# Mutations of an antibody Fv against an ASCH domain-containing protein

The target was an ASCH domain-containing protein with this sequence: MTKTHTVSIREVDRKFFKAIKDGTKITETRAATEKYRAIKEGDILDFVCGKDHVQKKVVGVKLFRTVEEMAGELGIKQIMPFVNSLEEMKQIYYSFPNYKEKIEEFGLVVFELE

The starting Fv, numbered sequentially along each chain, was: VH: EVKLEESGGGLVQPGGSMKLSCAASGFDSDIRDSDWVRQSPEKGLEWVAEIEDEDDDYAIHYAESVKGRFTVSRDDSKSSVYLQMNSLRAEDTGIYYCSGDSYTYWGQGTLVTVSA VL: QVVLTQSPGIMSASPGEKVTITCSASSSIYNIYWFQQKPGTSPKLWIYSVSNLASGVPARFRGSGSGTSYSLTISRMEAEDAATYYCQQTMSSPKTFGGGTKLEIK

This is the structural model for those sequences.
């Protein structure tokens, strides 16, 4: 049975939500906590920003230990279309509460989206 | 636009208890993650507690100065977050703000005065 | 815990002057938020993730920094910029604020 998972996007990140919706952002990255490790190929991600929703099917799942490893493998623009450097990418990820610690403990998971 | 409103503040004696509420209203009433922040002339802005949203399994964290005395909770059906404050001390005096969605939204604050 | 030290505590600037407010961390961090607060009002998110302006913040504001050293800069001071500015780190618990910088107009 296909599962649907809610994935919240902060209002300040609405440009990334719009990029997911229009198909220009084809991946989503989260710290690989228990919730996100449970998401499998074939599942649906329901992205929520404010009252707005967009659903995308997961067509691939990749795990990385660090932001550096992920950025080196996938490229910064594939992960964050509006970001130009690894330092800027780290600053965005670590702006989420406790995300440096979460990434250090759990690593990162990347969902490739239909 | 989202509006946050704190309530429940007032005067309380040391050792007393008080419960603060933070209610979201407006076009988008989902608070998401929420933080309690207090402000006093002596300490400036001080983070008190957080409760994350469903996306992060409602994880809860407290400042060391309030751990064991304060409890944060949420009721998404009412678009509300609460701060139960027990064993209050004079140093807890201040204006208490709630904020949501990674500090995007802030309430106007509610004054808590702990005085004998 | 990470201690944030803001400098200066108070400063004045004339209209058109460049203003720089600093925030130093006791250990290396990756993120700084900045908040603006005027008397009698709640704090407002002003800059997030070190360098990104919050909605409605004038382009004359800039955030920068890395490691233990961060700054908020106003390229040309305006009277409306008079306020207290706070930095905050949210990388790890407990989240901590700087002591604030009160910016006054001359």
């Amino acid at each position: 049975m296909t599962k649907t998972h809610t994935v919240s996007i902060r209002e300040v990140d609405r440009k990334f939500f719009k990029a997911i919706k229009d198909g220009t952002k084809i991946t989503e990255t989260r710290a690989a906590t228990e919730k996100y490790r449970a998401i499998k190929e074939g599942d649906i991600l329901d992205f929520v920003c404010g009252k707005d929703h967009v659903q995308k099917k997961v067509v691939g799942v990749k795990l990385f230990r660090t932001v550096e490893e992920m950025a080196g493998e996938l490229g910064i623009k594939q992960i964050m279309p509006f970001v130009n450097s690894l330092e800027e990418m780290k600053q965005i990820y670590y702006s989420f509460p406790n995300y440096k610690e979460k990434i250090e403990e759990f690593g990162l998971v990347v969902f490739e989206l239909e | 636009e989202v509006k946050l409103e704190e309530s429940g503040g007032g005067l309380v004696q040391p050792g007393g208890s008080m419960k603060l509420s933070c209610a979201a209203s407006g076009f988008d009433s989902d608070i998401r993650d929420s933080d309690w922040v207090r402000q006093s002339p002596e300490k400036g802005l001080e983070w008190v507690a957080e409760i994350e949203d469903e996306d992060d399994d409602y994880a809860i964290h407290y400042a060391e100065s309030v751990k064991g005395r304060f409890t944060v909770s949420r009721d998404d059906s009412k678009s509300s977050v609460y701060l139960q404050m027990n064993s209050l001390r004079a140093e807890d005096t201040g204006i208490y703000y709630c904020s949501g969605d990674s500090y995007t939204y802030w309430g106007q604050g509610t004054l808590v005065t702990v005085s004998a | 815990q990470v201690v944030l030290t803001q400098s200066p505590g108070i400063m004045s600037a004339s209209p058109g002057e460049k203003v720089t407010i600093t925030c130093s961390a006791s250990s290396s961090i990756y993120n700084i938020y900045w908040f603006q607060q005027k008397p009698g009002t709640s704090p407002k998110l002003w800059i997030y993730s070190v360098s990104n302006l919050a909605s409605g913040v004038p382009a004359r504001f800039r955030g920068s920094g890395s490691g233990t050293s961060y700054s908020l800069t106003i390229s040309r001071m305006e009277a409306e910029d008079a306020a207290t500015y706070y930095c905050q780190q949210t990388m790890s618990s407990p989240k901590t604020f700087g002591g604030g910088t009160k910016l006054e107009i001359k």

All structures and outcomes described here were computed, and no binding was measured.

(1) Swapping in heavy D55N gave a much stronger predicted binder. In CDR-H2, the aspartate had formed salt bridges with target R30 and K35 and hydrogen bonds with target Y36 and the S8 backbone. Asparagine gave up the salt bridges, kept the hydrogen bonds and packed against S8. A neutral amide, able to donate as well as accept hydrogen bonds, may have suited this site better than another charge in an already acidic loop. The mutation was carried forward.

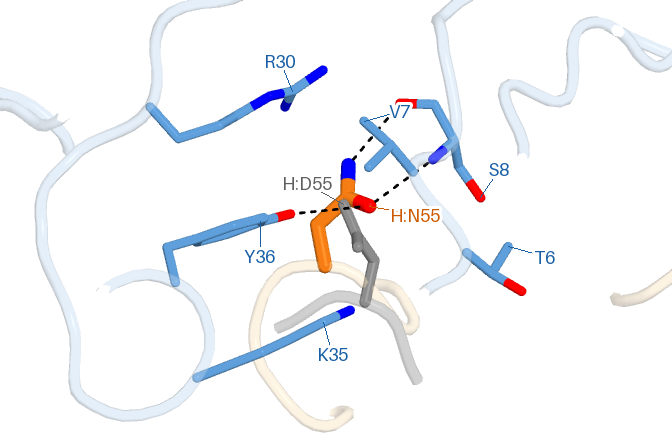
Heavy D55N, with the old side chain in gray, the new one in orange, and target residues including S8, R30, K35 and Y36 in blue. The close-ups each come from a single predicted structure, whose polar contacts are dashed; only those that persist from model to model count as bonds in the text.

(2) For predicted binding, heavy D53Y/Y105F with light Y30M was highly detrimental relative to the best design so far. Light Y30 in CDR-L1 had rested against target K90 and Y94, whereas heavy D53 and Y105 had only grazed target S8 and E11, respectively. The mutant could not be placed reliably on the target, so its contacts offered no explanation, and it was discarded.

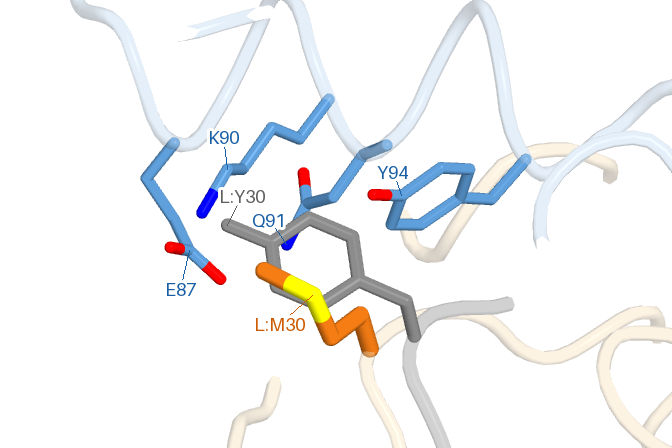
Light Y30M beside target E87, K90, Q91 and Y94.

(3) With heavy D28S/R32Y in place, the binder was predicted to underperform the best design so far. In CDR-H1, D28 had packed against target K51, and R32 had hydrogen-bonded to the backbone of target G50. Neither replacement held a stable contact, suggesting that the loop had loosened its grip, and neither was kept.

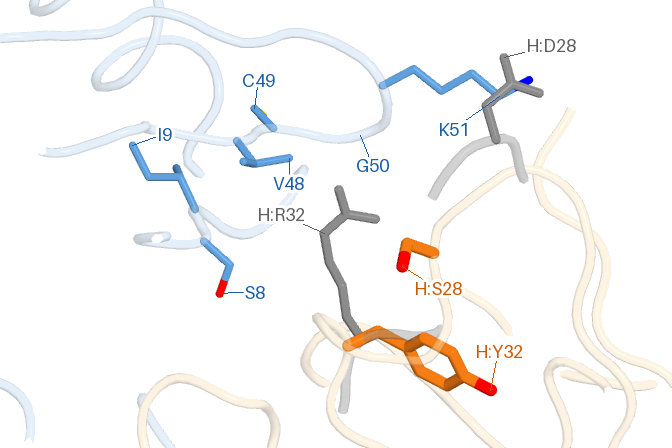
Heavy D28S/R32Y near target S8, V48, G50 and K51.

(4) Heavy S29A/D53N with light N31G undermined the modelled interaction and was rejected. Heavy A29 lost a marginal contact with target G50, while heavy N53 still just reached target S8. Glycine in CDR-L1, having no side chain, gave up the packing against target Y94 and S95. These losses may have outweighed a new hydrogen bond from light T90 to the target S95 backbone.

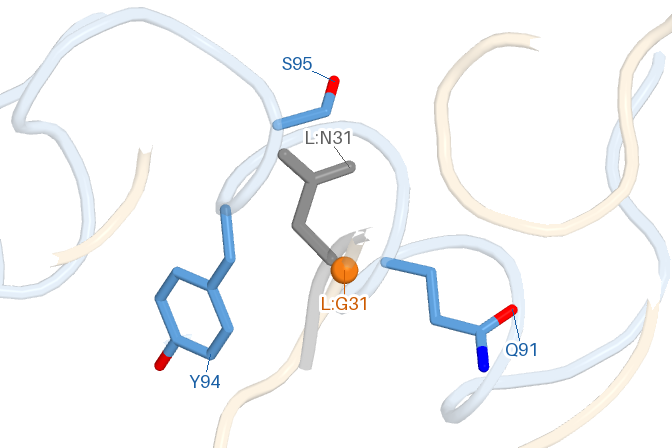
Light N31G with target Q91, Y94 and S95.

(5) Heavy D28S/S29Q/E54S amounted to a large downgrade in predicted binding and was dropped. Heavy S28 still packed against target K51 and added a hydrogen bond to the G50 backbone, while heavy Q29 made no lasting contact. In CDR-H2, E54 had packed against target T6 and hydrogen-bonded to it, with its own backbone bonded to target K35, but the short serine merely brushed K35. That retreat may have cost more than the gains, which included a hydrogen bond from heavy S102 to target R10.

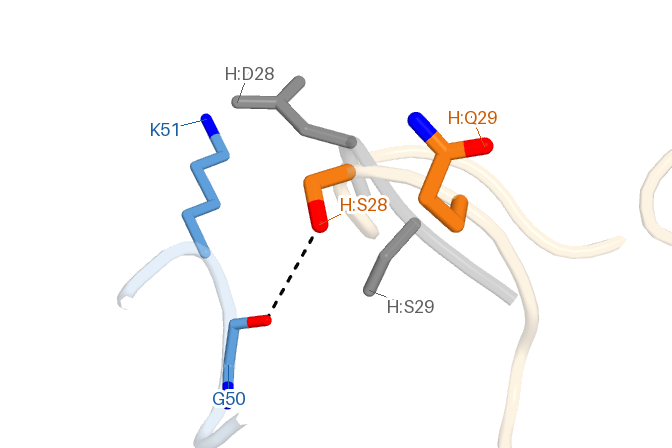
Heavy D28S/S29Q next to target G50 and K51.

(6) Introducing heavy R32Y with light V50T left a much weaker predicted binder, which was set aside. The tyrosine again lost the arginine's bond to the target G50 backbone, and the more polar threonine in CDR-L2 lost the valine's packing against target Q91. Elsewhere, heavy I31 reached target V48 and hydrogen bonds formed to target S8, but heavy E50 lost its bond to target N98 and light Y30 its packing against target K90.

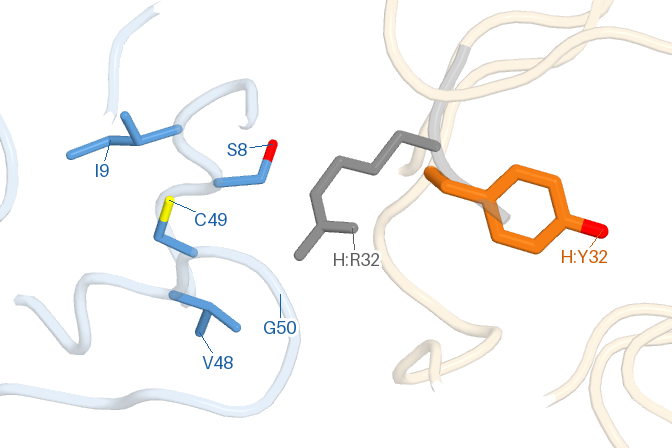
Heavy R32Y with target S8, I9, V48, C49 and G50.

(7) As far as modelled binding went, heavy D56E with light Y33F was strongly detrimental, and it was not retained. The longer glutamate in CDR-H2 preserved the salt bridge to target K102. Phenylalanine in CDR-L1 still lay against target S95 but could not hydrogen-bond to target R10 or the S95 backbone. The missing hydroxyl was the likelier cause, although neither mutation was tested alone.

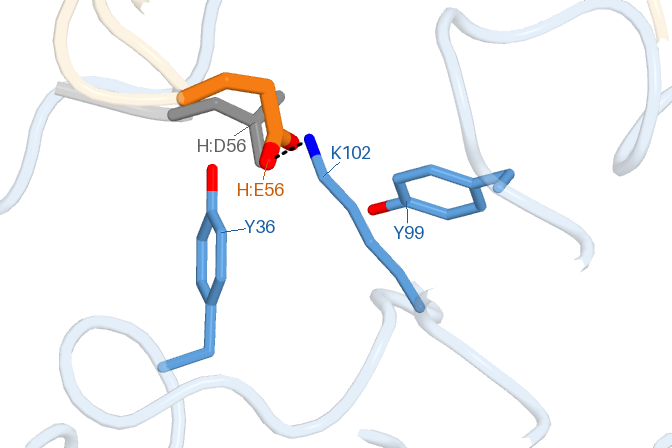
Heavy D56E beside target Y36, Y99 and K102.

(8) Carrying heavy N55F/D101V, the binder was predicted to fall far short of the best design so far. Heavy N55 had hydrogen-bonded to target Y36 and the S8 backbone, while D101 in CDR-H3 had packed against target R10 and bonded to the E11 backbone. Hydrophobic side chains cannot supply such bonds, which may explain the decline, but no trustworthy pose emerged. Both mutations were discarded.

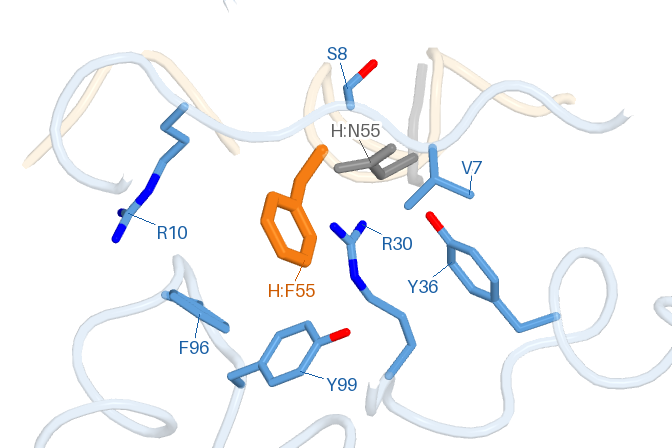
Heavy N55F among target S8, R10, R30, Y36, F96 and Y99.

(9) Light N31K/S49A severely undermined the predicted interaction and was rejected. Light N31 had packed against target Y94 and S95, and S49 in CDR-L2 had hydrogen-bonded to the same target serine. Adding a long, charged side chain while removing a hydroxyl may have spoiled the fit to this helix, though the mutant's placement was too uncertain to tell.

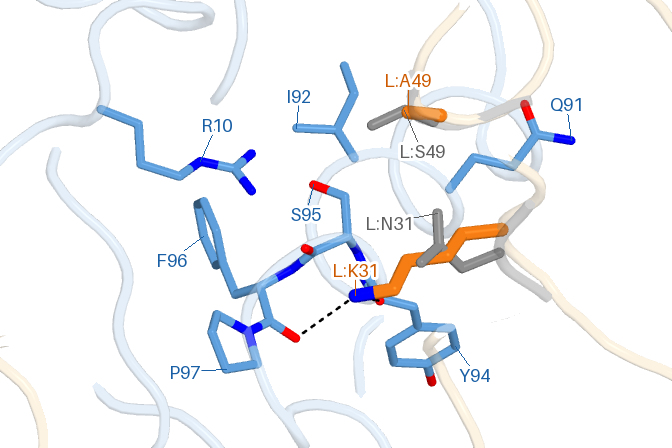
Light N31K/S49A near target R10, Q91, Y94 and S95.

(10) Light K95F was a downgrade to computed binding, so the lysine stayed. This CDR-L3 residue had made no persistent target contact, whereas phenylalanine packed against target P97, and light M91 gained a backbone bond to target N98. However, light N31 left target Y94, and light Y33 lost its hydrogen bonds to target R10 and the S95 backbone. The ring apparently gained its contact at the expense of CDR-L1.

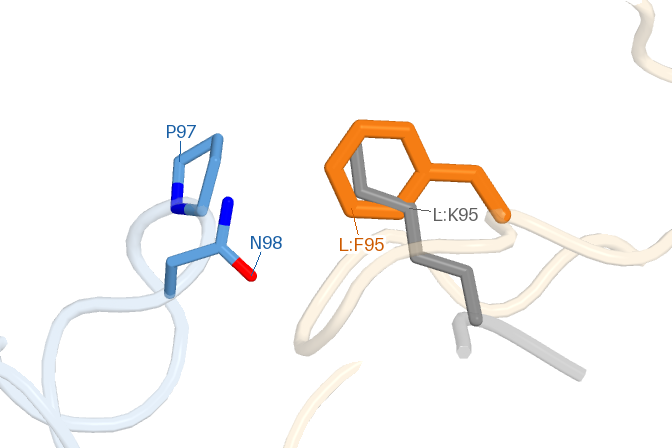
Light K95F with target P97 and N98.

(11) Swapping in heavy D57W/S102Q produced a far weaker predicted binder, which was dropped. D57 in CDR-H2 had only skimmed target K35, and S102 in CDR-H3 had sat against target R10. Both replacements were larger, so crowding was plausible, but there was no dependable pose in which to check it.

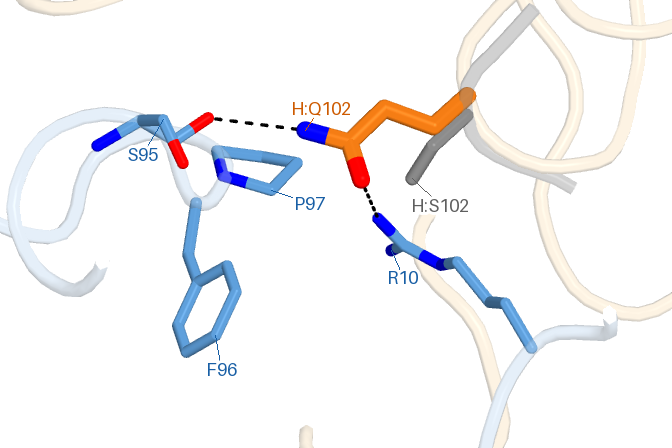
Heavy S102Q beside target R10, S95, F96 and P97.

(12) In terms of predicted binding, heavy E52L/D101Y with light Y48W was very detrimental and was not adopted. Leucine in CDR-H2 lost the glutamate's salt bridge to target K102, hydrogen bond to N98 and packing against P97. The Fv also sat differently: heavy Y101 met target N98 instead of R10 and E11, and light W48, in the framework, met target E101 and E104 instead of V12. The new aromatic contacts thus belonged to another, apparently poorer, arrangement.

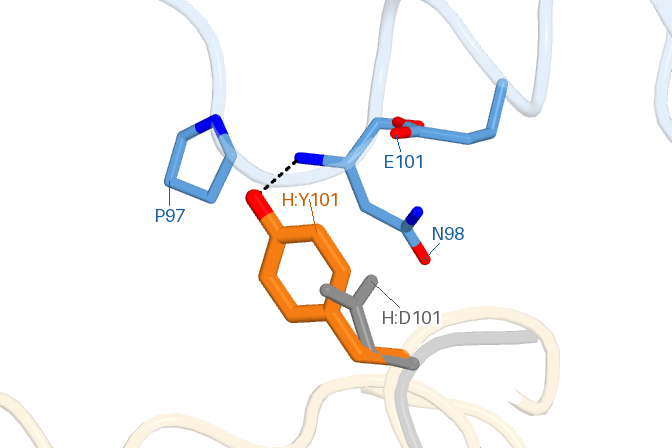
Heavy D101Y near target P97, N98 and E101, with the old binder laid onto the new pose.

(13) With heavy E52D and light Y33F/S51R in place, the modelled binder underperformed the best design so far and was discarded. Aspartate kept the charge but lost the contacts with target P97, N98 and K102, suggesting that the glutamate's reach mattered. Light F33 held neither target R10 nor S95, and light R51, like the serine before it, found no stable partner on the target.

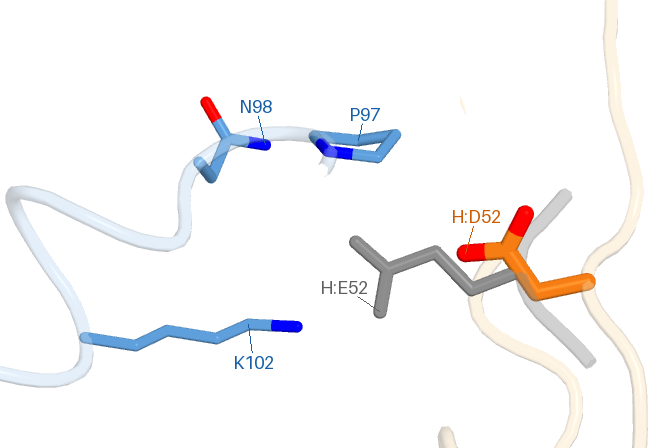
Heavy E52D with target P97, N98 and K102.

(14) The computed interaction was weakened by heavy R32Y with light N31Y/S93D, and none of these was kept. Heavy Y32 once more lacked the bond to the target G50 backbone. Light Y31 packed against target S95 but not Y94, and light D93 remained peripheral, near target N98. Light Y33 lost its packing against target S95 and light S49 its hydrogen bond there, perhaps because the added light-chain ring crowded them.

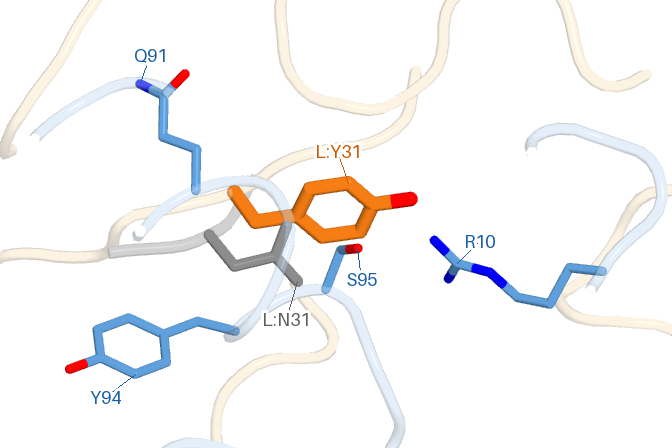
Light N31Y beside target R10, Q91, Y94 and S95.

(15) Heavy E54L/S102T was an upgrade to predicted binding. Leucine lost the hydrogen bond to target T6 but, unlike the earlier serine, preserved the packing there and the backbone bond to target K35, so bulk seemed more useful than charge. Threonine, only a methyl group larger than serine, stayed against target R10 and also reached P97. Heavy D53 and N55 gained hydrogen bonds to target S8, light T90 gained a backbone bond to target N98, and the like charges of heavy D101 and target E11 were no longer close. Both mutations were carried forward, their separate contributions unknown.

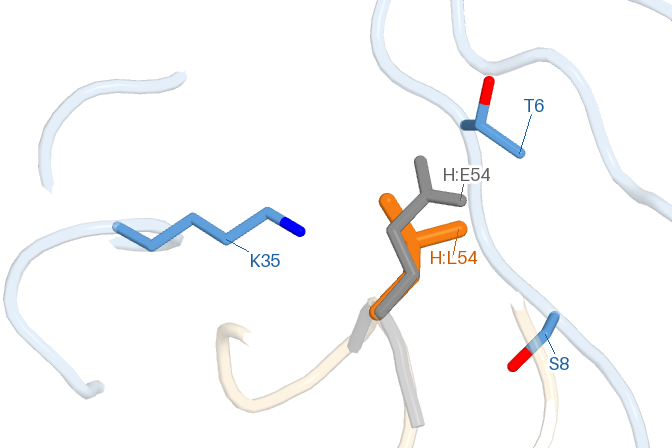
Heavy E54L with target T6, S8 and K35.

(16) Adding heavy D53S with light N31Q/T90I gave a stronger predicted binder than the best design so far. Heavy S53 gave up the hydrogen bond to target S8. Light Q31 still packed against target Y94 and S95, though without a bond that the asparagine had by then made to the Q91 backbone. Isoleucine in CDR-L3 kept the backbone bond to target N98 and added packing against S95 and P97. This nonpolar contact may have outweighed the lost bonds, but it was not isolated, and all three mutations were carried forward.

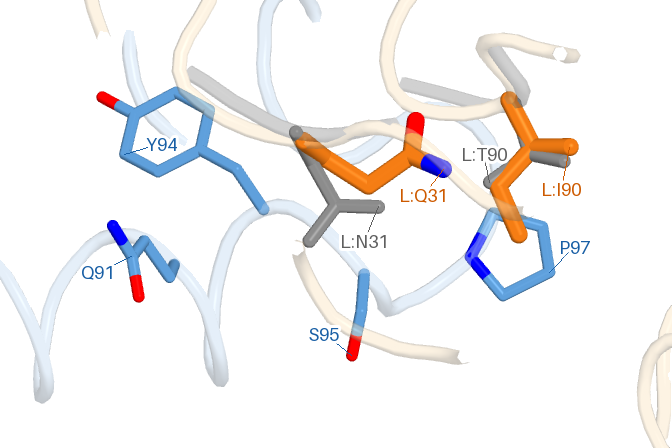
Light N31Q/T90I near target Q91, Y94, S95 and P97.

(17) For modelled binding, heavy N55T was detrimental, and the asparagine was retained. Threonine hydrogen-bonded to the side chain of target S8 and packed against Y36, but lost the hydrogen bonds to the S8 backbone and to Y36. Being neutral and polar was evidently not enough, and the amide's length and geometry probably mattered too.

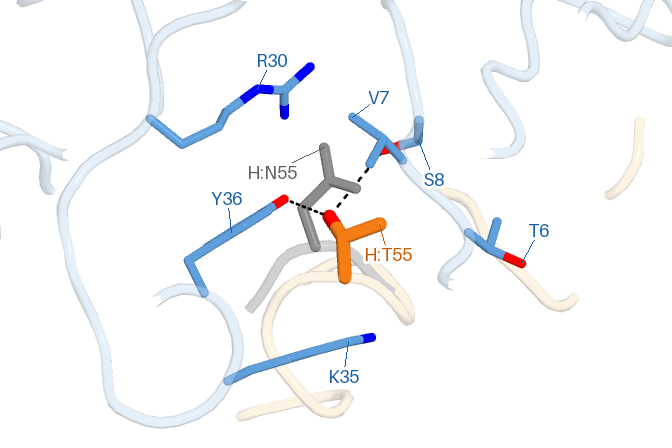
Heavy N55T among target T6, S8, R30, K35 and Y36.

(18) With heavy Y105R and light S92H/S93N in place, the binder was predicted to lag far behind the best design so far and was rejected. Heavy R105 lost a faint contact with target E11. In CDR-L3, S92 had packed against target K100, and both serines had hydrogen-bonded to target E101, S93 through its backbone. Histidine scarcely reached either residue, and asparagine bonded to target N98 instead. Light M91 also lost its backbone bonds to target Y99 and K100, and light S49 switched from target S95 to the Q91 backbone, suggesting that the light chain had been unsettled.

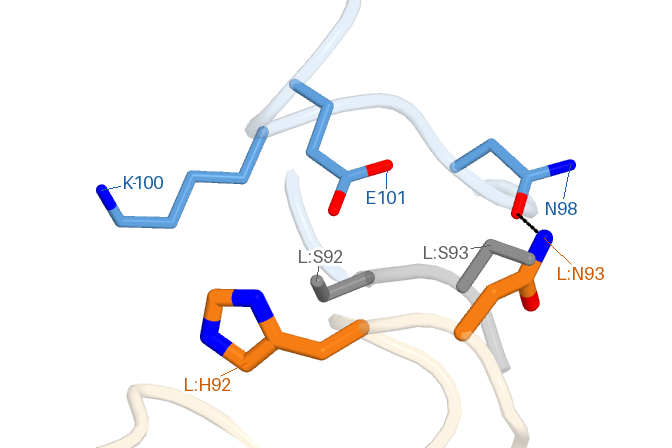
Light S92H/S93N beside target N98, K100 and E101.

The best design overall combined heavy D53S/E54L/D55N/S102T with light N31Q/T90I. Its interface was modelled with confidence, and it was predicted to bind far better than the starting Fv.

Its sequence was: VH: EVKLEESGGGLVQPGGSMKLSCAASGFDSDIRDSDWVRQSPEKGLEWVAEIESLNDDYAIHYAESVKGRFTVSRDDSKSSVYLQMNSLRAEDTGIYYCSGDTYTYWGQGTLVTVSA VL: QVVLTQSPGIMSASPGEKVTITCSASSSIYQIYWFQQKPGTSPKLWIYSVSNLASGVPARFRGSGSGTSYSLTISRMEAEDAATYYCQQIMSSPKTFGGGTKLEIK

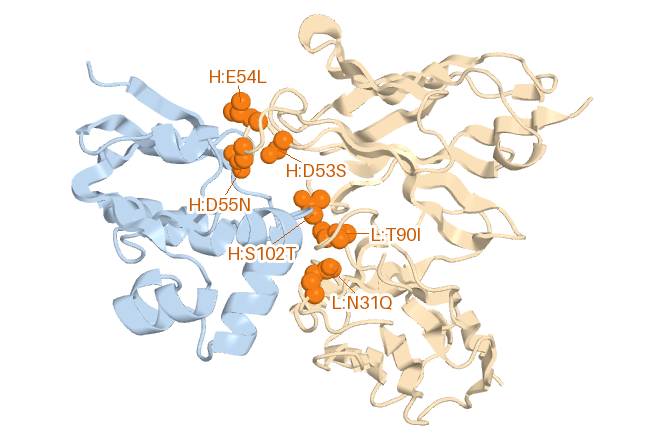
The whole final complex, with the target in pale blue, the binder in pale orange, and side chains that differ from the start as orange spheres.

Along target T6, S8, K35 and Y36, the predictions favored a less acidic CDR-H2. The clearest preference was for asparagine at heavy 55, which surpassed both aspartate and threonine in single mutations. Heavy 54 appeared to need enough bulk to reach target T6, as leucine had. Acidic residues remained opposite target K102, where heavy E52 and D56 formed salt bridges, and position 52 seemed to need the length of glutamate. Around target R10 and E11, the favored design used aspartate at heavy 101 and a compact threonine at heavy 102. It also kept arginine at heavy 32, bonded to the target backbone, finally at I9.

Across target Y94 to E101, the predictions favored close packing supported by hydrogen bonds. This meant an amide at light 31, hydroxyl groups at light Y33 and S49, isoleucine at light 90 against target S95 and P97, and small serines at light 92 and 93, beside the backbone bonds joining CDR-L3 to target N98, Y99 and K100. Light Y30 and Y48 added aromatic packing against target Y94 and V12, respectively.

The predictions disfavored mutants that removed the hydroxyls at light 33 or 49, cut light 31 or heavy 54 down to a very small residue, or introduced new aromatic rings, even when a ring found a contact of its own. Apart from those at heavy 55 and light 95, these preferences were inferred from mutations made in combination and were correspondingly less certain.